# Mutating a minibinder against a Paenibacillus DUF4214 protein

The target is a DUF4214 domain-containing protein from Paenibacillus, possibly just one domain of it.

Target sequence: MNIAAKLHKIVLLEDREFISELYRSILDREVDEEGMKHHLRELGKGTPKHGIVIATLQADEALRLYAHSSLSGKAENGGSKVSGALRRIFDMKHEPFVHSLYRDLLCREPDQPAYAGYVDSLNRGKSKFSVFARFVSSSEFESLLALDKYAFARRALDQLILSFYK

Starting binder: DKKKEKKLEKLLGILFLVKDLIEFIKKFHEKVLKAVENGDDDDDDDDDDLFEKYKNFTPEEVRQFAEDQIEDTEDVAEYLIEDLLDQLN

Predicted structure:
Amino acid sequence: MNIAAKLHKIVLLEDREFISELYRSILDREVDEEGMKHHLRELGKGTPKHGIVIATLQADEALRLYAHSSLSGKAENGGSKVSGALRRIFDMKHEPFVHSLYRDLLCREPDQPAYAGYVDSLNRGKSKFSVFARFVSSSEFESLLALDKYAFARRALDQLILSFYK
Amino acid sequence: DKKKEKKLEKLLGILFLVKDLIEFIKKFHEKVLKAVENGDDDDDDDDDDLFEKYKNFTPEEVRQFAEDQIEDTEDVAEYLIEDLLDQLN
């Protein structure tokens, strides 16, 4: 199951379970009491769950997990979690990295001009995390996580079919 | 009632689509596996363009890719089925 699908399942959870799974799956740890209270307050003020997901993916703690995971044999855990999937993607070379961002976050094949632009920016020294942050902060990603369960799953199935005919 | 019948028809359609897709995935990877094991460069076949991304794969890698795609298809199908069943309640 791709990263977007894993995150969409998390967004559908009840508030406390959502926050607990957010930390386990993205940050590889249990949420502490302060974090639980903080995010419950955000939800009480009307912050949508997908907004909290997007912010968490871009947090400094997430950066430390994905961008600096050089000891894969010793630091790897949670192989089926979002964090595990992201670590695998962040270990890729620039072209497969950008391709995976489109497929696993946006559930579609890349468009060639934008794909080439991102690969070129990485080749010029832009960090993988800054490119990743652009994908997770995009309105397209936010809209995808906001879809209802059927609409999301149907789009994901259509993407799987299309991957054989691109 | 009529709404439930329509949702059951969607459920059956999804099950058949998933079954057909899994069969297609298996047949597709059987073709790729045969090409990889034979080491053949058949330049005259249009299917060579479809197999380009696997030409450097080992037979074990092709099998693993097929298993992953089948699992993803089953997981997405489960997601669709769960949603339709929830709507029936």

Every structure and binding outcome here is a computational prediction, not a measurement.

## Step 1: I25L+D75N+L80Y

This combination is predicted to be harmful. In the starting binder, I25 rests against the target's F164, D75 against its M1, and L80 against its Y150, A153 and R154. The variant has no reliable bound arrangement, so its contacts are unknown. A bulky tyrosine may crowd the site at 80, but the other mutations could also be responsible.

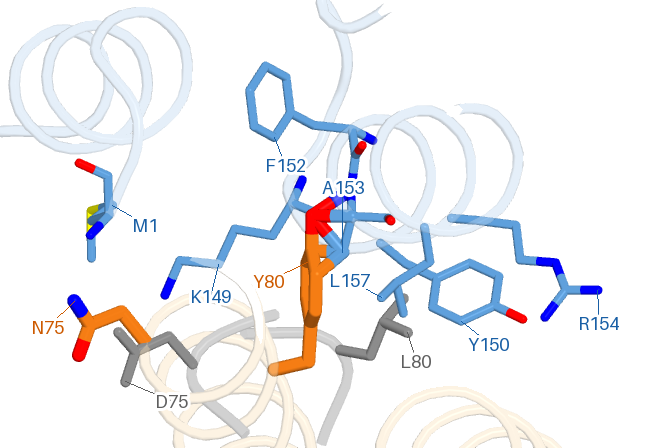
L80Y and D75N near the target's M1, Y150, A153 and R154, with old side chains gray, new ones orange and target residues blue. These views use one predicted model apiece and draw its polar contacts as dashes; the text counts only contacts that most of the models share.

## Step 2: L50Y+L80E

The pair is expected to reduce affinity, and its placement on the target is uncertain. Binder L50 only grazes the target's F164, whereas L80 is well engaged. Glutamate might seem a good partner for the target's R154, but it also brings a charge against Y150 and A153, where leucine offers a nonpolar surface.

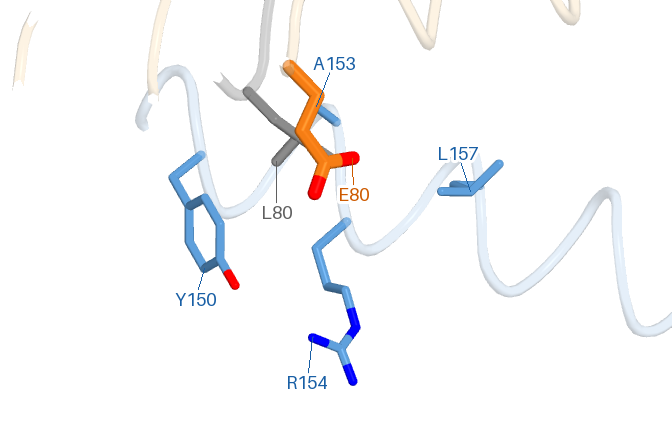
L80E beside the target's Y150, A153 and R154.

## Step 3: L50F+L80S

These mutations are also predicted to be harmful, again without a dependable complex. Serine is small and polar, and would cover little of the target's Y150 and A153. Polar replacements at binder position 80 look unfavorable so far, although none has been tested alone. The starting design remains the current lead.

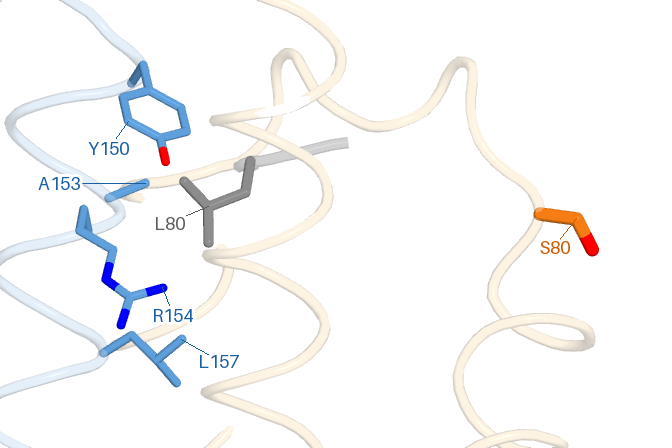
L80S near the target's Y150, A153 and R154, with the variant overlaid on the earlier pose.

## Step 4: D72T+V76L+D83Y

Together, these are expected to enhance affinity, and the variant becomes the current lead. All lie on the binder's third helix. L76 keeps valine's contacts with the target's A153, A156 and L157 and also reaches F152. Where D72 hydrogen-bonded to the backbone of target M1, T72 leans on M1 and bonds to the backbone of N2. Y83 meets target Y150, whereas D83 lay against K149.

Elsewhere, binder E61, F65 and Q69 gain contacts with target M92, R103 and L160, respectively. Fuller nonpolar packing is a plausible explanation, but no single mutation can take the credit.

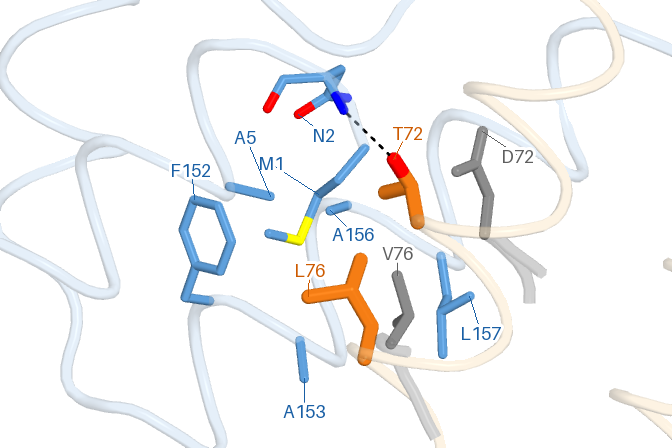
V76L and D72T with the target's M1, N2, F152, A153, A156 and L157.

## Step 5: A77G+Y79D

This pair is predicted to be helpful and is carried forward. Binder Y79 lay against the target's K9, K149 and A153, while D79 forms salt bridges with both lysines. A carboxylate suits these positive neighbors and probably explains the gain. G77 only brushes target L157, where alanine had no lasting contact, and its share is unknown.

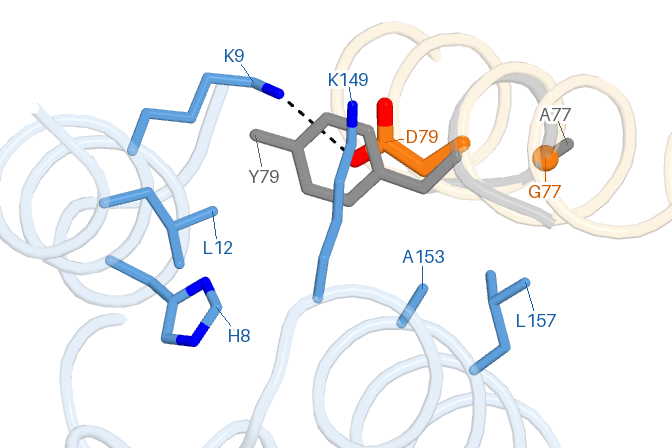
Y79D and A77G near the target's K9, K149, A153 and L157.

## Step 6: F24L+D79P

A large reduction in affinity is expected, and no trustworthy complex emerges. Proline cannot make the salt bridges from binder position 79 to the target's K9 and K149. It also lacks the backbone NH that stabilizes a helix. Meanwhile, F24L removes an aromatic ring from the first helix's contact with target F164.

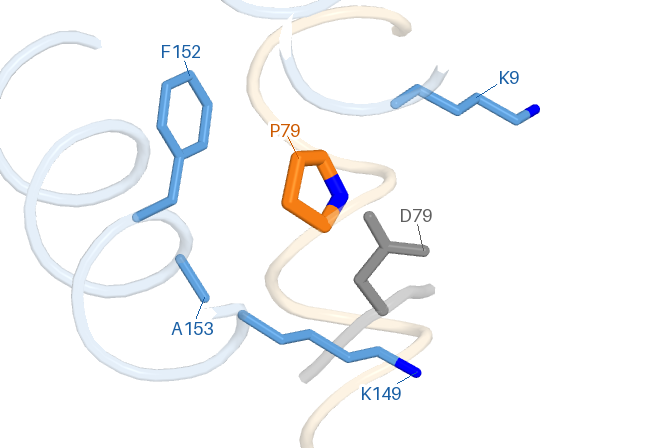
D79P beside the target's K9 and K149.

## Step 7: Q69I+L76D

This variant is predicted to be very harmful, with its binding mode unresolved. In the current lead, Q69 touches target L160, and L76 sits against target F152, A153 and L157. Burying a carboxylate among such nonpolar side chains is costly, making L76D the likelier cause. The residue that suits position 79 appears out of place just one helical turn away.

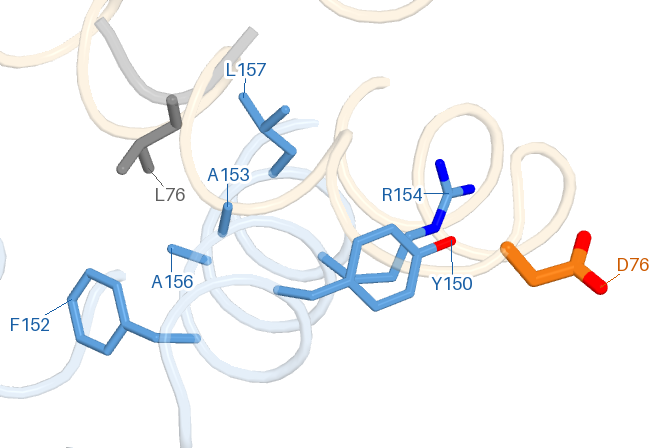
L76D among the target's F152, A153 and L157, with the variant superimposed on the earlier pose.

## Step 8: F28V+E61D+E82H

Affinity is expected to fall sharply, and the binder cannot be placed reliably. Each mutation alters an existing contact. Valine offers less surface than F28 to the target's F164, aspartate has less reach than E61 toward its M92, and histidine lacks the negative charge that pairs E82 with its K149. Any of these could contribute.

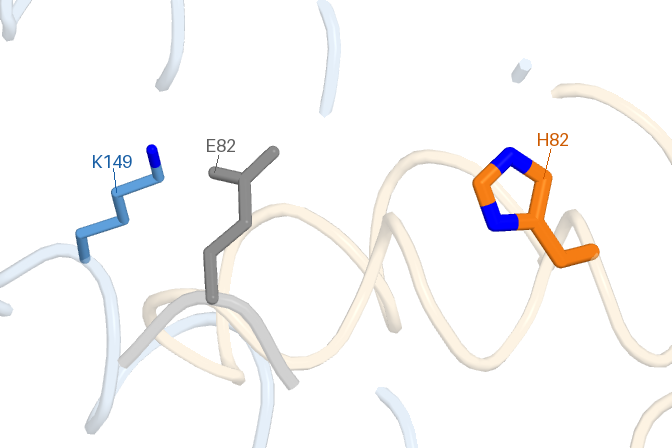
E82H near the target's K149, with the variant overlaid on the earlier pose.

## Step 9: Q69K+T72D+Y83E

The combination is predicted to be strongly harmful, leaving no credible bound structure. It puts charges where binder Q69 meets target L160, T72 bonds to the backbone of target N2, and Y83 meets target Y150. Aspartate at 72 did bond to the target in the starting design, so charge is not necessarily excluded at each site.

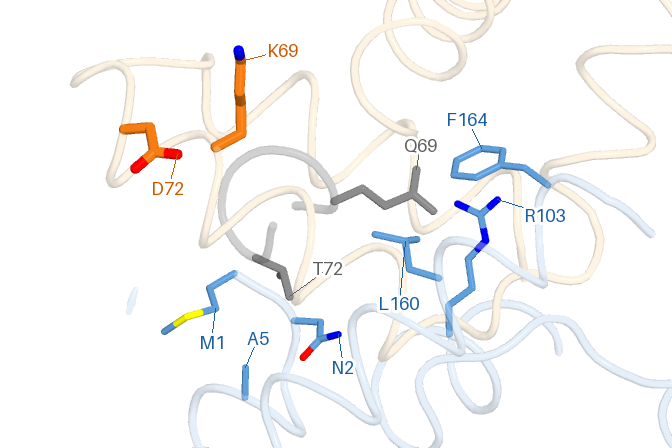
Q69K and T72D near the target's M1, N2 and L160, with the variant superimposed on the earlier pose.

## Step 10: D46F+L80I

These mutations are expected to enhance affinity, giving a new current lead. I80 contacts the same target residues as leucine: Y150, A153 and R154. Position 46, in the binder's aspartate-rich stretch, has no persistent target contact before or after. The contacts therefore do not explain the gain. Isoleucine may fit better, or removing a crowded negative charge may steady the binder.

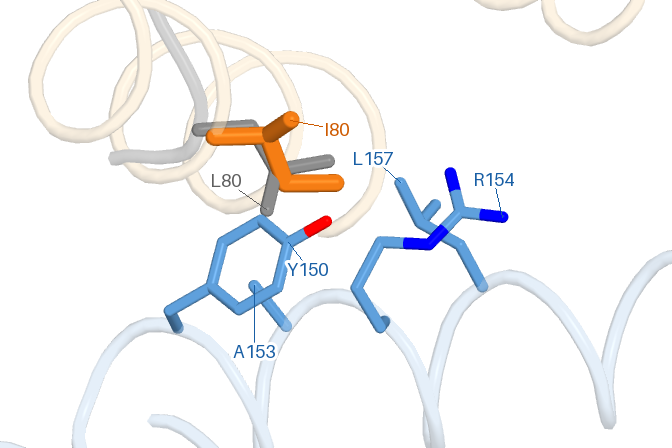
L80I against the target's Y150, A153 and R154.

## Step 11: F28R+D49K

This pair is predicted to be harmful. Binder F28 sits firmly against target F164, which R28 only skims, while position 49 remains without a steady contact. Binder K53 gains interactions with target H99 and E109, but Y54 loses both partners, and binder H29 loses its hydrogen bond to target R103. Poorer coverage of F164 is a reasonable explanation, consistent with the step containing F28V.

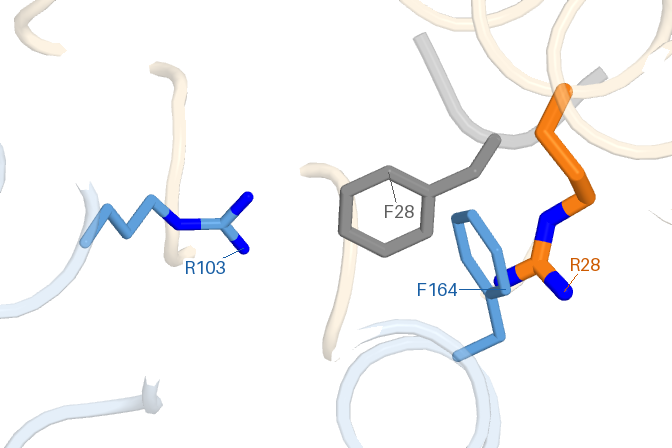
F28R beside the target's F164 and R103.

## Step 12: F65Q+D68P+Y83W

A steep drop in affinity is expected. Binder F65 lies across the target's H99, S100 and R103; glutamine trades that packing for hydrogen bonds to H99 and S100. P68 touches target N2 but loses aspartate's bond to the M1 backbone, and may distort the third helix. W83 still meets target Y150. The new hydrogen bonds apparently cannot offset the lost ring and the proline.

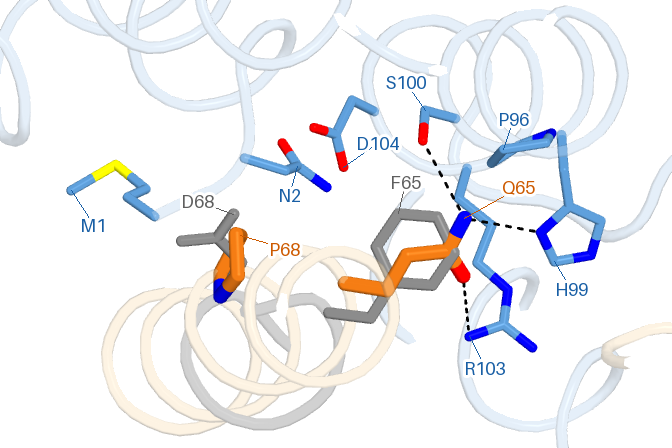
F65Q and D68P with the target's M1, N2, H99, S100 and R103.

## Step 13: F24M+D75E

These mutations are predicted to be harmless but no better, so they are not kept. Binder M24 preserves the contact with target F164 and extends to Y165. E75 retains aspartate's contact with target M1 and its salt bridge to K9. Binder H29 and Y54 lose hydrogen bonds to target R103 and E109, respectively, suggesting that those bonds are not essential.

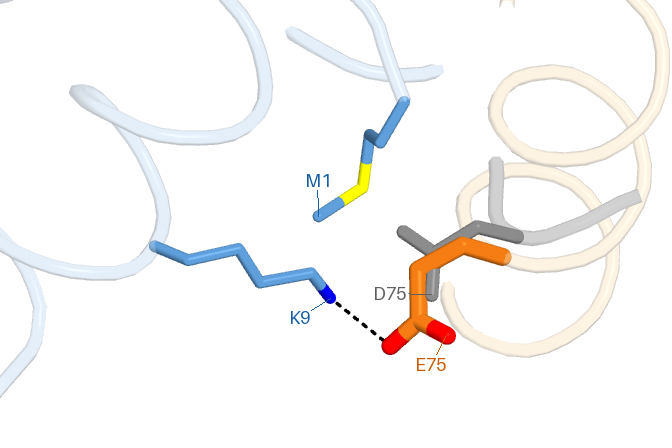
D75E next to the target's M1 and K9.

## Step 14: F24M+K31R+T73A

Expected affinity is about the same, and the current lead stays. Binder M24 again reaches target F164 and Y165, while position 31 has no stable contact with either side chain. A73 only grazes target L157 and L160, whereas threonine rested on L157. New contacts, from binder L76 to target A156 and binder K53 to target E109, may balance that loss.

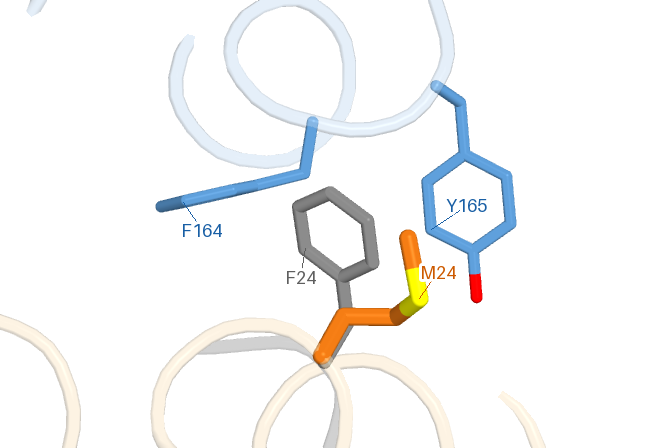
F24M against the target's F164 and Y165.

## Step 15: K53T+F65Y

The pair is predicted to be harmful, and the binder shifts on the target. Y65 contacts target M1 instead of H99, S100 and R103. T53 meets target M92, whereas lysine lightly touched H99. Binder F57 and E61 gain target R88, but H29 and Y54 lose R103, and Y54 also leaves H99. Tyrosine's hydroxyl may fit poorly in phenylalanine's site, though K53T could also drive the shift.

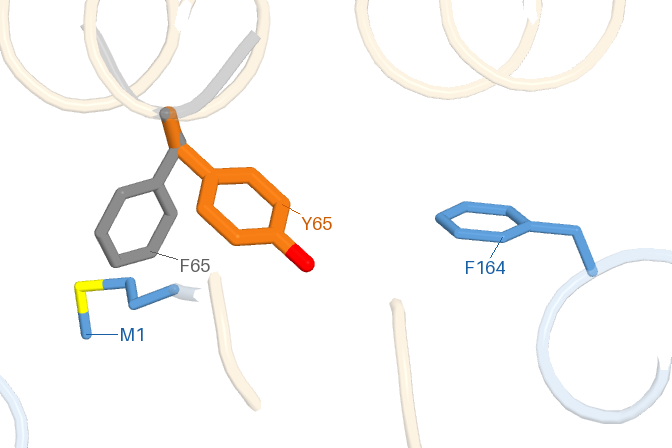
F65Y with the target's M1 and F164, showing the old binder overlaid on the new pose.

## Step 16: F24S+Q64Y+G77Y

This set is expected to reduce affinity greatly, and it also moves the binder. S24 keeps only a faint contact with target F164, and Y77 finds no steady partner. Where Q64 grazed target R88, Y64 lies against R88, I89, M92 and D104 and hydrogen-bonds to D104 and the M1 backbone.

However, binder L17, H29 and Y54 lose target I161, R103 and H99, respectively. A well-connected new residue does not guarantee a better interface, particularly if the established one is displaced.

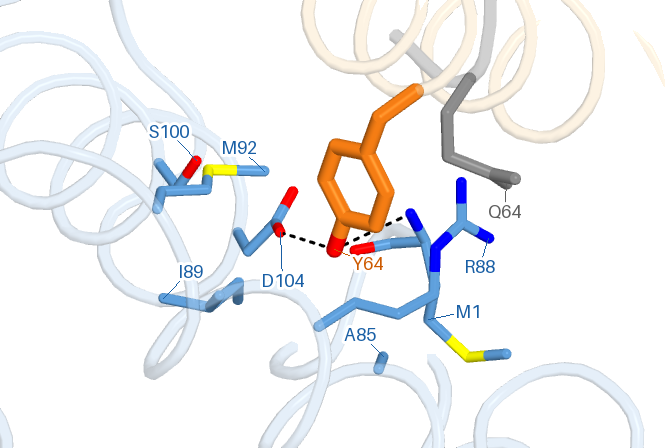
Q64Y among the target's M1, R88, I89, M92 and D104.

## Step 17: I25L+F57M

These conservative-looking mutations are predicted to be very harmful. Binder L25 still contacts target F164, as isoleucine did. In the loop before the third helix, however, F57 covers target P96 and H99, while M57 only brushes P96. Nearby Y54 also loses target H99 and E109. A flat ring probably suits this surface better than a flexible chain, although I25L, also present in step 1, may contribute.

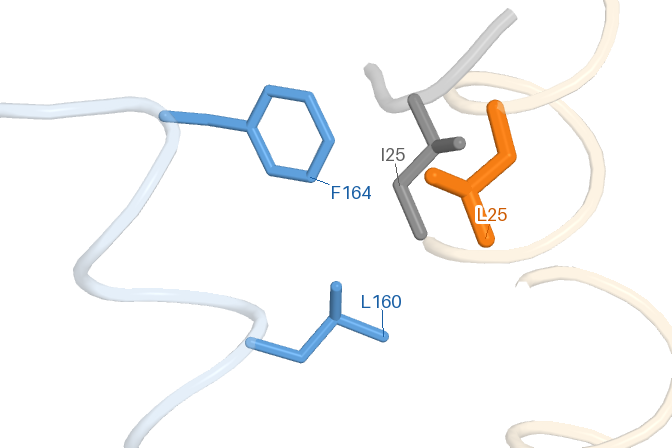
I25L near the target's L160 and F164.

## Step 18: F24M+H29Y

This pair is predicted to be harmless, with no gain over the current lead. Binder M24 once more contacts target F164 and Y165, and Y29 keeps histidine's hydrogen bond to target R103. Binder Y54 loses its bonds to R103 and E109, while the F65 backbone gains one to R103. Methionine appears to be an adequate substitute at 24, since every variant carrying it roughly matches the lead.

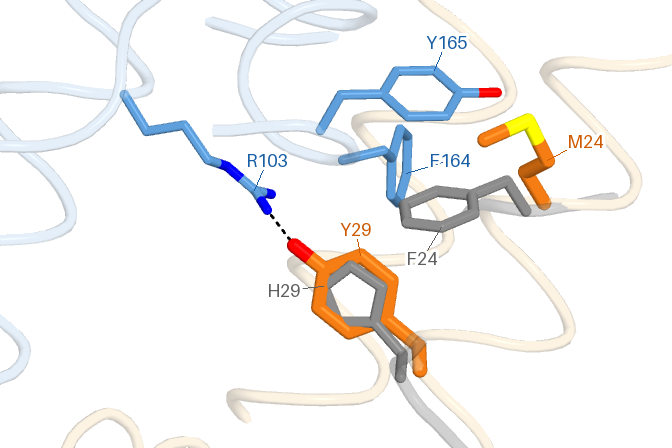
F24M and H29Y with the target's R103, F164 and Y165.

## What the predictions favor

The best design comes from step 10 and carries D46F+D72T+V76L+A77G+Y79D+L80I+D83Y. It is expected to bind far better than the starting design, with a confidently modelled interface.

Best design: DKKKEKKLEKLLGILFLVKDLIEFIKKFHEKVLKAVENGDDDDDDFDDDLFEKYKNFTPEEVRQFAEDQIETTEDLGEDIIEYLLDQLN

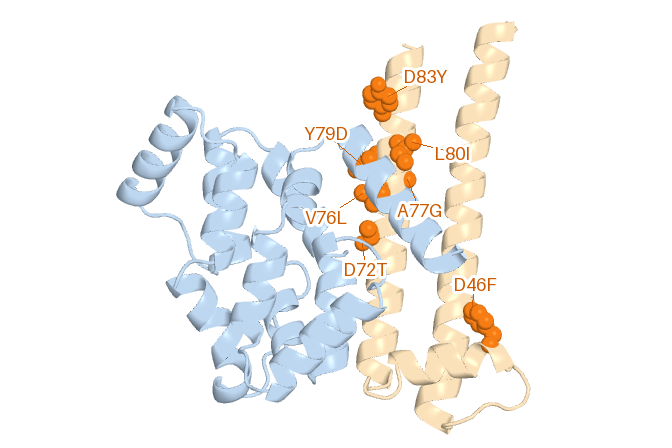
The final complex, with the target pale blue, the binder pale orange and side chains that differ from the start as orange spheres.

Because mutations were made in groups, the preferences at individual positions are inferences. On the binder's third helix, the predictions favor nonpolar side chains facing the target's Y150, F152, A153 and L157: leucine at 76, isoleucine at 80 and an aromatic ring at 83. Acidic residues suit the neighboring binder positions 75, 79 and 82, within reach of target K9 or K149. Binder D68 and T72 supply hydrogen bonds to the target's N-terminal backbone.

On the first helix, the predictions favor a hydrophobic cluster of L21, F24, I25 and F28 around target F164, with methionine tolerated at 24. The binder's aromatic Y54, F57 and F65 cover the target surface formed by P96, H99, S100 and R103, and are best retained. Individual hydrogen bonds from binder H29 and Y54 appear more expendable.

The predictions argue against charged or small polar residues at binder positions 76 and 80, proline within the third helix, and small or charged replacements for the rings facing target F164. They also disfavor giving up the phenylalanines at 57 and 65, even when new contacts appear elsewhere.